Target, a DUF4367 domain-containing protein from Paenibacillus (possibly a single domain of it): MLRLSLILMLTISFLTANDLNHLRKATDFKLLLPTDSSLKQNKIEIKEPYSIELDPPIPRVRIHYFDASGQNYEFGLEEHKAAGYKVRRIKTIMDARTKTSKTEINEENFKFDLRGEKVYINGIEGRFEAWVNHDKGGYLRWIQDDTYLEMDSGVLTKQMMLDIAASLQ

Starting binder, a 74-residue minibinder: MKLTADEFIELVKELFKDADIIFMTAFKEDDDYYVKAMILKRRGGKRKYKRNYTIYYDKKNDQLIIESEEDDEE

Backbone model:
């Protein structure tokens, strides 16, 4: 008998150079993409809730980079405009002992979080936060050309993440 | 009753035990503890998605405050 649920387990992975160029035209911010030659063979996925098929403007983009096999996540990149971006935050307040909770959604103005180690990307100041108990990867954040950028990795070194960040155009 | 930093970290790990927690980092700032966590959830396939969480422990009220971003189109 047909197993339609198994078919739905496959992710849609339609990212080509044309797909990324189309995305550049659809955002309300300057989409910056890494040009490092080491990424030529990486598989790329645009994450929900946005697709390259949405009509303008797309206010936020999340992109995942996998190795050439498409099985191993290497890093992710999230982007939105810095000035004037409105963040919708889901806030859950939970009693630590009973685990009872309530959830609220609030809209806030984006504000760059200054936590983390100062780093520099082509002279632009950013912030890097290493993962606890992990010798590779971290969380890199900066603003370039009024685009807020956020990169995460669990397998790249800090320097590799900085090199990729420096290649963004 | 107030949580120690270690108790807070373990509670955060328990809250996300059914998800693939990739990484977390923890800080102490002004007597508050917080964690930033990147979580890849398995939903119907091999590839997962990232959701960033910031979890604070509010000592004054003995509460965890869990924050994430919601997309405008969700």
């Amino acid at each position: 008998m047909l197993r339609l649920s198994l078919i739905l387990m496959l992710t849609i992975s339609f990212l080509t150079a044309n797909d990324l160029n189309h995305l550049r035209k659809a955002t309300d911010f300057k989409l910056l993409l890494p040009t490092d030659s080491s990424l030529k063979q990486n598989k790329i996925e645009i994450k929900e809730p946005y697709s390259i098929e949405l009509d303008p403007p797309i206010p936020r983009v999340r992109i995942h980079y996998f190795d050439a096999s498409g099985q191993n996540y290497e890093f992710g990149l999230e982007e939105h405009k810095a000035a004037g971006y409105k963040v919708r935050r889901i806030k859950t307040i939970m009693d630590a002992r009973t685990k009872t909770s309530k959830t609220e959604i609030n809209e806030e103005n984006f504000k760059f979080d200054l936590r983390g180690e100062k780093v520099y990307i082509n002279g632009i100041e950013g912030r890097f936060e290493a993962w606890v108990n992990h010798d590779k990867g971290g969380y890199l954040r900066w603003i370039q050309d009024d685009t807020y950028l956020e990169m995460d990795s669990g397998v790249l070194t800090k320097q590799m993440m900085l090199d990729i960040a420096a290649s963004l155009q | 009753m107030k949580l120690t930093a270690d108790e807070f970290i373990e509670l955060v790990k328990e809250l996300f035990k059914d998800a693939d927690i990739i990484f977390m980092t923890a800080f102490k700032e002004d007597d508050d503890y917080y964690v930033k966590a990147m979580i890849l959830k398995r939903r119907g396939g091999k590839r997962k998605y990232k959701r960033n969480y910031t979890i604070y422990y509010d000592k004054k009220n003995d509460q965890l405050i869990i924050e994430s971003e919601e997309d405008d189109e969700e």

The site centres on the target strand running from R88 to M94, which pairs with the binder's fourth strand through backbone hydrogen bonds. The binder's helix covers target M94 and A96, its first strand lies against target W131 and E129, and its acidic tail meets target R60, R88 and R89. All structures and effects on binding described here are computed from modelled interfaces, not measured. Each variant is compared with its parent, the best design up to that point.

Variant 1, E69G, has lower predicted affinity. In the parent, this tail glutamate forms salt bridges with target R60 and R89 and rests against V87, although it also sits near the acidic E78. The variant cannot be placed reliably on the target. Glycine probably gives up these contacts without offering others, and the parent is retained.

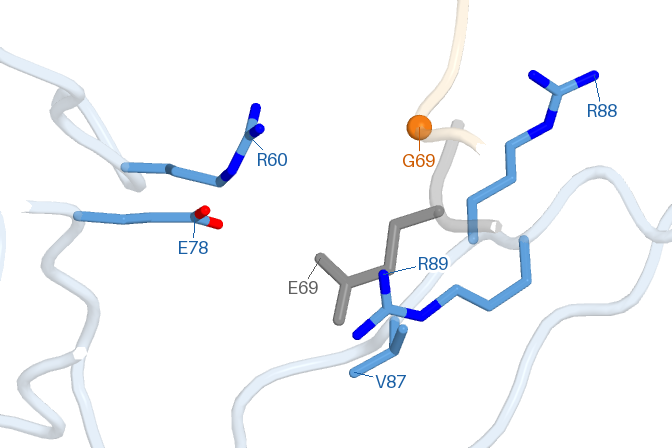
E69G near target R60, E78 and R89, with the old side chain in gray, the new one in orange and target residues in blue. Only one of the repeated predictions is pictured each time, with dashes for its possible hydrogen bonds; the text counts only contacts that most of the models share.

Variant 2 combines S68Y and E70P, and predicted affinity is higher. Binder position 68 keeps its backbone pairing with target I90, and the tyrosine adds side-chain packing there. P70 gives up the glutamate's salt bridge and backbone pairing with target R88, but lies against R88 and I90 and makes a backbone hydrogen bond to R60. The binder shifts, and its D71 gains a salt bridge with target R62. Better nonpolar cover of I90 may explain the gain, though neither mutation is tested alone. Both are carried forward.

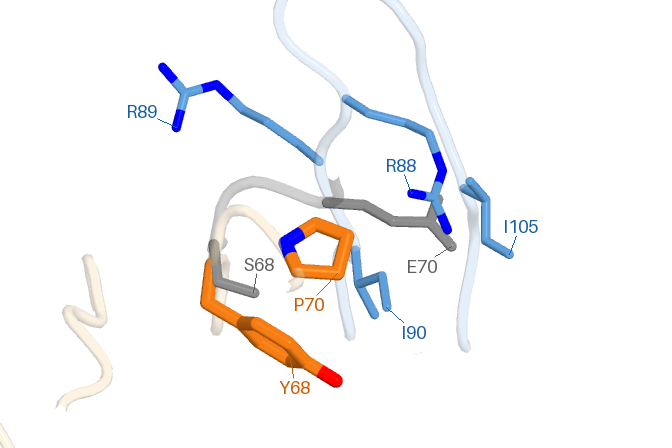
S68Y and E70P beside target R88, R89, I90 and I105.

In variant 3, T25R, F27Y and Y68G together give much lower predicted affinity. In the parent, T25 touches target E129 and hydrogen-bonds to the backbone of A130, F27 lies against target R115, and Y68 covers target I90. No dependable binding geometry emerges for the variant. Glycine removes the ring over I90 and generally weakens a strand, but the loss cannot be assigned to one mutation.

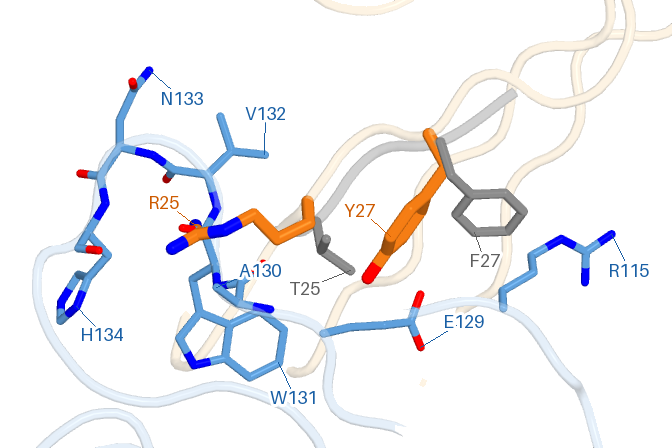
T25R and F27Y near target R115, E129 and A130, with the variant laid onto the earlier design's pose.

Variant 4 carries E29Q, I65M and E74Q, and predicted affinity is again much lower. Binder E29 had formed a salt bridge with target R115, I65 had rested on target K91 and I93, and E74 had only grazed target R88. The new placement is uncertain. Neutralising the salt bridge could contribute, as could replacing a strand-favouring, branched residue with flexible methionine.

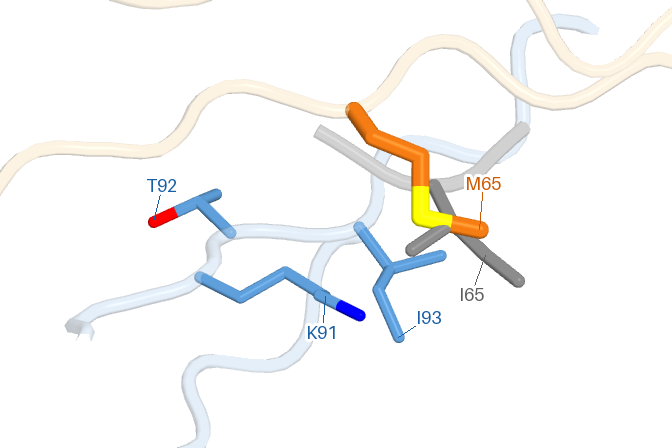
I65M opposite target K91, T92 and I93.

With K36E, variant 5 has lower predicted affinity. This lysine on the binder's second strand bridges to target D113 and E129, despite the nearby R141. The variant's position is not well defined, but a glutamate would presumably turn attraction to those acids into repulsion.

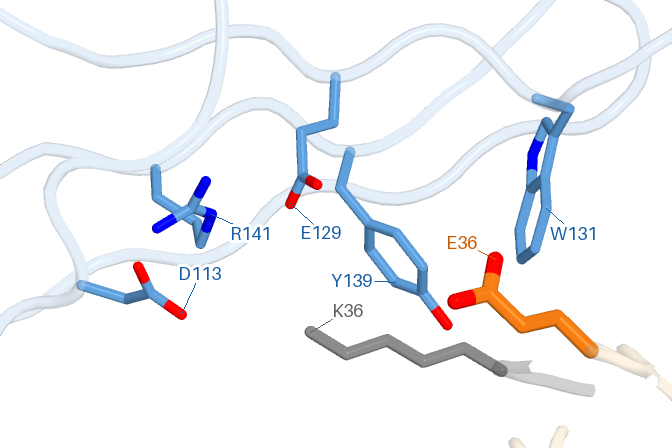
K36E among target D113, E129, W131, Y139 and R141.

Variant 6 introduces E69P, which lowers predicted affinity. In this parent, E69 forms a salt bridge with target R60, hydrogen-bonds to Y85 and touches V87, still close to the like-charged E78. The model does not settle on an arrangement for the variant. Like glycine, proline lacks a long, charged side chain to reach this polar pocket, which may account for both results.

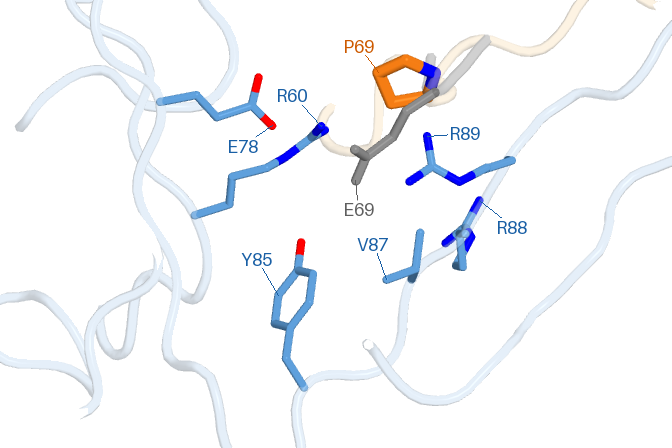
E69P near target R60, E78, Y85 and V87.

For variant 7, with A26F and E67F, predicted affinity is lower. Binder A26 had only brushed target V132, while E67 lay against target K91. No trustworthy complex is obtained. An acid plausibly suits that lysine better than an aromatic ring does, although the added bulk at position 26 could also be responsible.

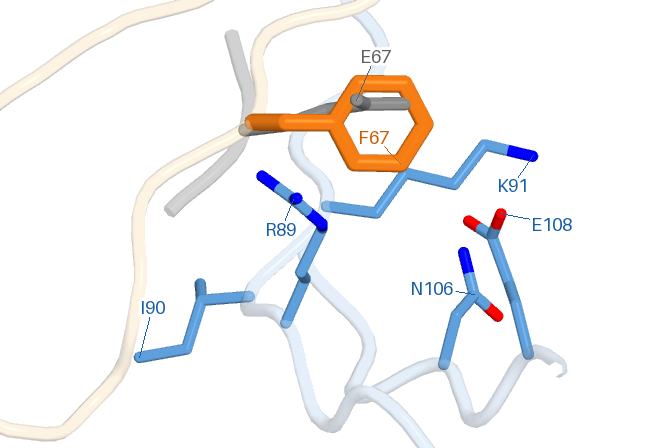
E67F near target R89, I90, K91, N106 and E108.

Variant 8 brings together R43E, Q63S and E69K, and predicted affinity is much higher. R43E removes a positive charge from beside target K47, and the glutamate makes no persistent contact. Q63S exchanges packing against target I93 for glancing contacts along I93 to A96. K69 keeps the contact with target V87 and, in place of the bridge to R60, forms one with E78, formerly a like-charged neighbour. Binder L15 also gains contact with target M94. Relief of the charge clashes is a plausible explanation, but the individual contributions are unresolved. All three mutations enter the parent.

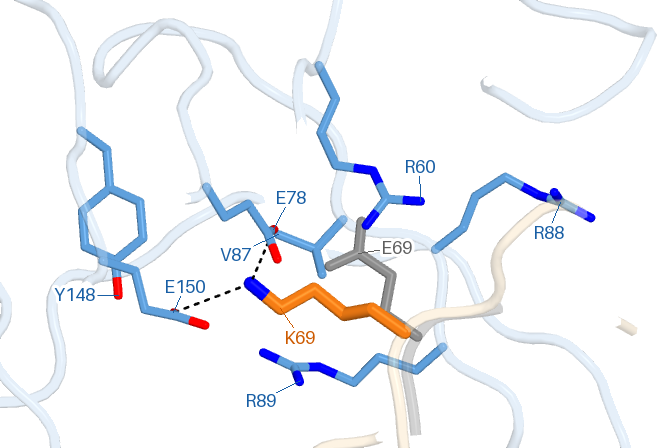
E69K among target R60, E78, V87 and E150.

Variant 9, L64S, has much lower predicted affinity. Serine preserves the backbone pairing with target M94 but loses the leucine's contact with A96, and binder D62 no longer pairs with the A96 backbone. New hydrogen bonds from the binder's first strand to target N133 do not make up the difference. A hydrophobic side chain appears to secure this end of the paired strands.

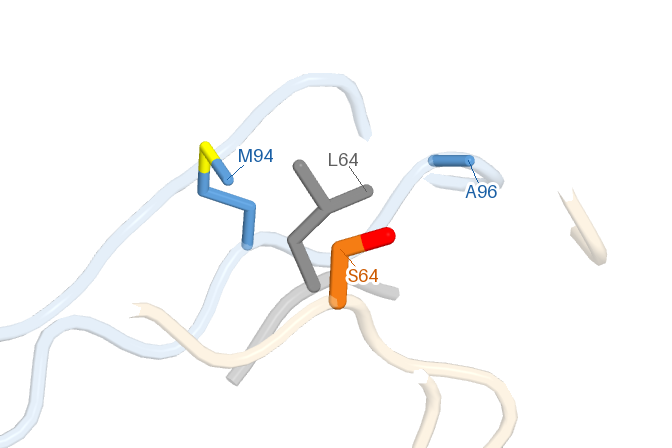
L64S beside target M94 and A96.

In variant 10, A26V leaves predicted affinity essentially unchanged. Where alanine only skimmed target V132, valine nestles against it and pairs with its backbone. Binder K28 also reaches V132, while binder F23 loses contact with target G154. The added contacts bring no clear net benefit, and the parent keeps A26.

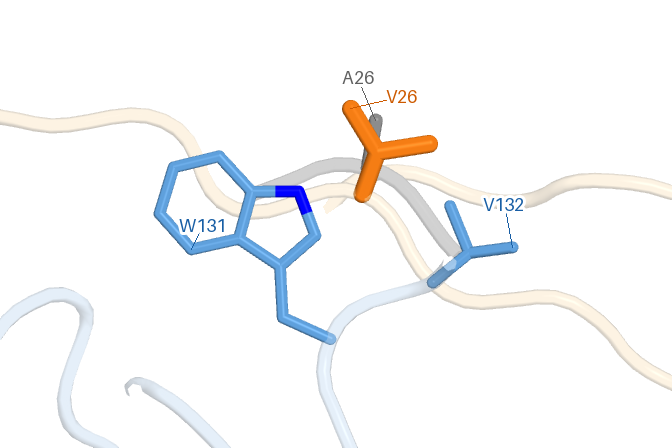
A26V beside target W131 and V132, with the old binder laid onto the new pose.

Variant 11 contains L64Y, I65D and Y68I, and its predicted affinity is much lower. All three lie on the binder's fourth strand, where the parent's side chains contact target A96, K91 and I90, respectively. The resulting complex is too uncertain to interpret. Aspartate is a poor strand former and the other mutations reshape nonpolar contacts, so any of them could disturb the pairing.

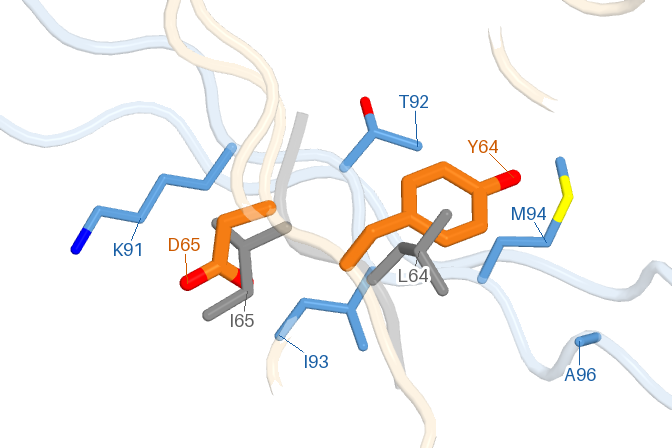
L64Y and I65D along target K91 to A96.

Variant 12 makes the single mutation F27Y, and predicted affinity is higher. The phenylalanine has no lasting target contact in this parent, whereas tyrosine lies against target R115 and E129 and hydrogen-bonds to E129, as binder Y34 loses its own bond to that residue. The first strand also gains backbone hydrogen bonds to target N133 and H134. A hydroxyl seems to suit this charged surface, suggesting that the loss in variant 3 came from its other mutations, although the parent differed. Y27 is carried forward.

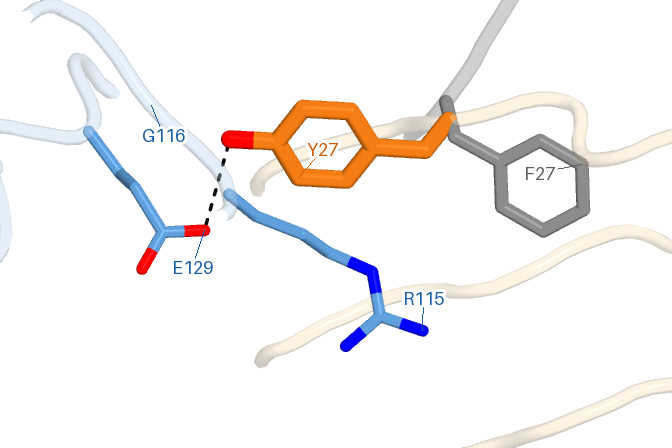
F27Y near target R115, G116 and E129.

With I22L, variant 13 has higher predicted affinity. I22 had made backbone hydrogen bonds to target N133 and H134, while L22 instead rests against target Y73. Binder T25 and Y27 now engage target V132 as binder M24 lets go of it, and binder L11 gains contact with target M94. Leucine's shape may fit the aromatic ring better, though the wider rearrangement could matter as much. This variant becomes the parent.

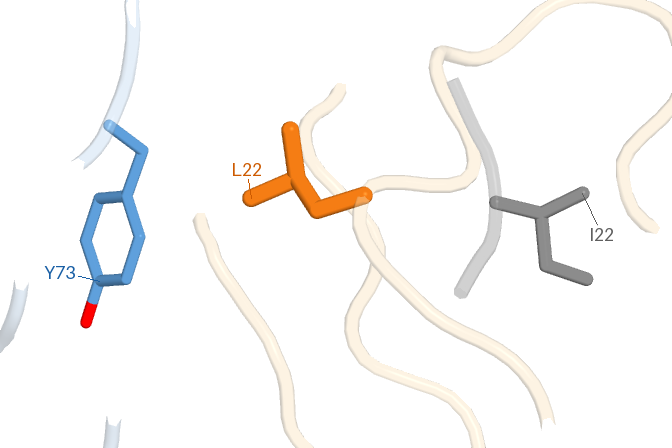
I22L beside target Y73, with the old binder laid onto the new pose.

Variant 14 substitutes D32Q, giving lower predicted affinity. Neither residue at this second-strand position makes sustained contact with the target. The binder nevertheless moves, withdrawing its L11 and L15 from target M94 and its L22 from target Y73, while making other first-strand contacts. Local contacts do not explain the shift.

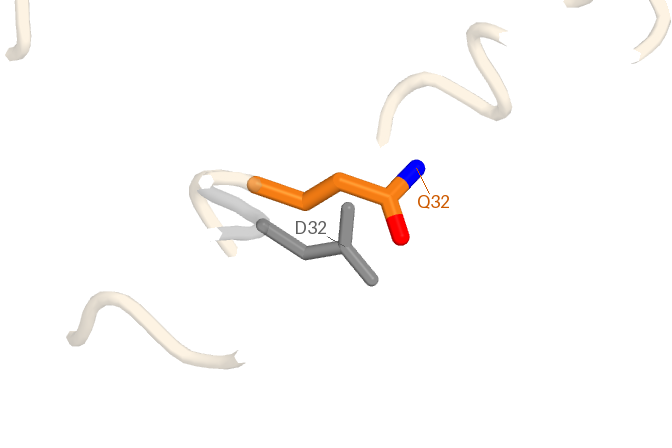
D32Q, with the old binder laid onto the new pose and no target residue close enough to be drawn.

In variant 15, D71G makes predicted affinity much lower. The tail aspartate touches target K47 and holds R62 through a salt bridge and a backbone hydrogen bond. Glycine only grazes target P49, R60 and R62. The binder shifts and loses contacts with target M94 and Y73, suggesting that this acid helps anchor the whole interface.

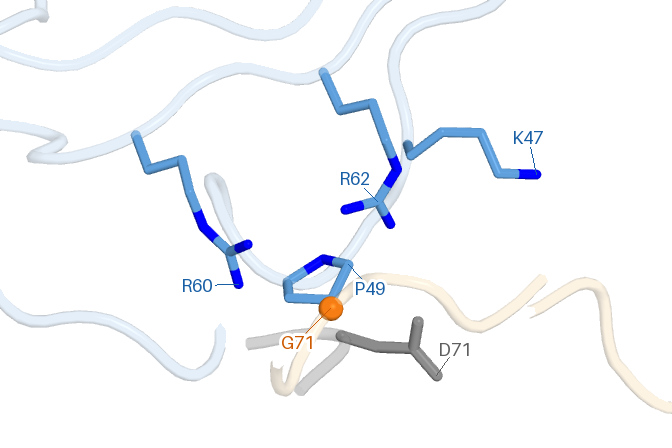
D71G among target K47, P49, R60 and R62.

For variant 16, Y49K, predicted affinity is much lower. Both residues at this third-strand position make only marginal contact with target K47. Elsewhere, binder M38 loses target Y73 and S153, and binder L11 loses target M94. Direct contacts explain little here, although repulsion from K47 or poorer support of the binder's own sheet is possible.

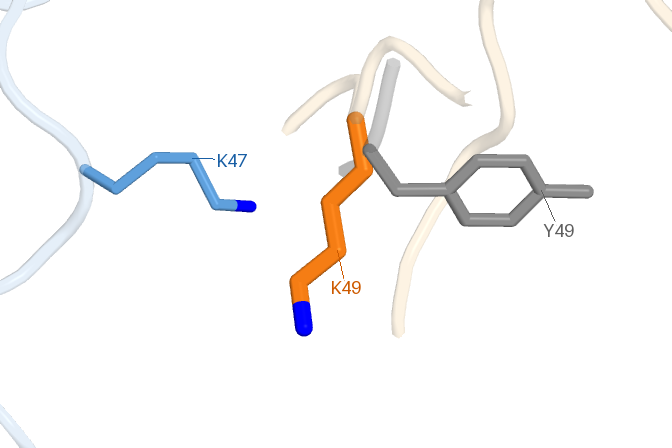
Y49K near target K47.

Variant 17 pairs T25K with A26P, and predicted affinity is much lower. K25 touches target V132 but lacks the threonine's hydrogen bond to its backbone, and P26 loses the alanine's slight contact with target N133. The binder moves, and its L22, F23 and Y27 part from target Y73, H134 and V132, respectively. Proline may distort the first strand, but its effect cannot be separated from that of the lysine.

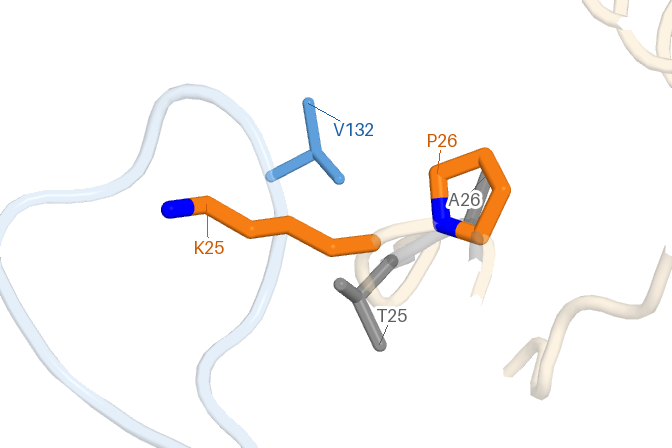
T25K and A26P near target V132, with the old binder laid onto the new pose.

The best design is variant 13, which carries I22L, F27Y, R43E, Q63S, S68Y, E69K and E70P. Its interface is modelled with confidence, and its predicted affinity is much higher than that of the starting binder.

Final sequence: MKLTADEFIELVKELFKDADILFMTAYKEDDDYYVKAMILKREGGKRKYKRNYTIYYDKKNDSLIIEYKPDDEE

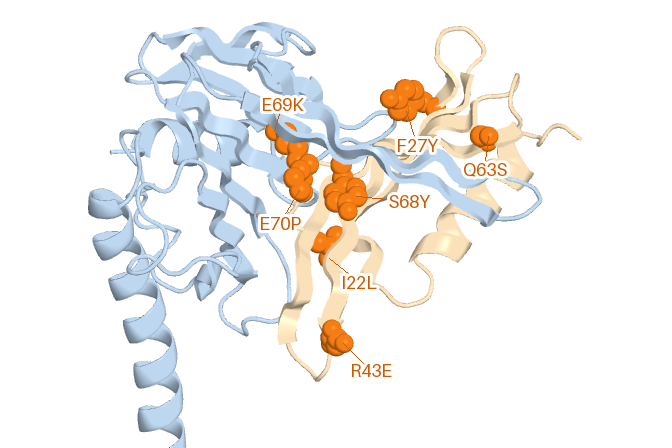
The final complex, with the target in pale blue, the binder in pale orange and side chains that differ from the start as orange spheres.

The predictions favour a binder strand paired with target I90 to A96 and lined with nonpolar side chains: leucine at binder position 64 against target M94, isoleucine at 65 against target K91 and I93, and tyrosine at 68 with proline at 70 over target I90. Binder L11 and L15 complete the cover of M94. On the binder's first strand, they favour leucine at 22 against target Y73, an aromatic ring at 23 against target W131, and threonine at 25 and tyrosine at 27 near target V132.

Charges are best matched locally, with binder K36 facing target E129, binder K69 facing target E78 and E150, and binder D71 facing target R62. The predictions argue against an acid at binder position 36, serine at 64, glycine or proline at 69, and glycine at 71. They also favour keeping binder D32 and Y49, even though these make little or no direct contact with the target.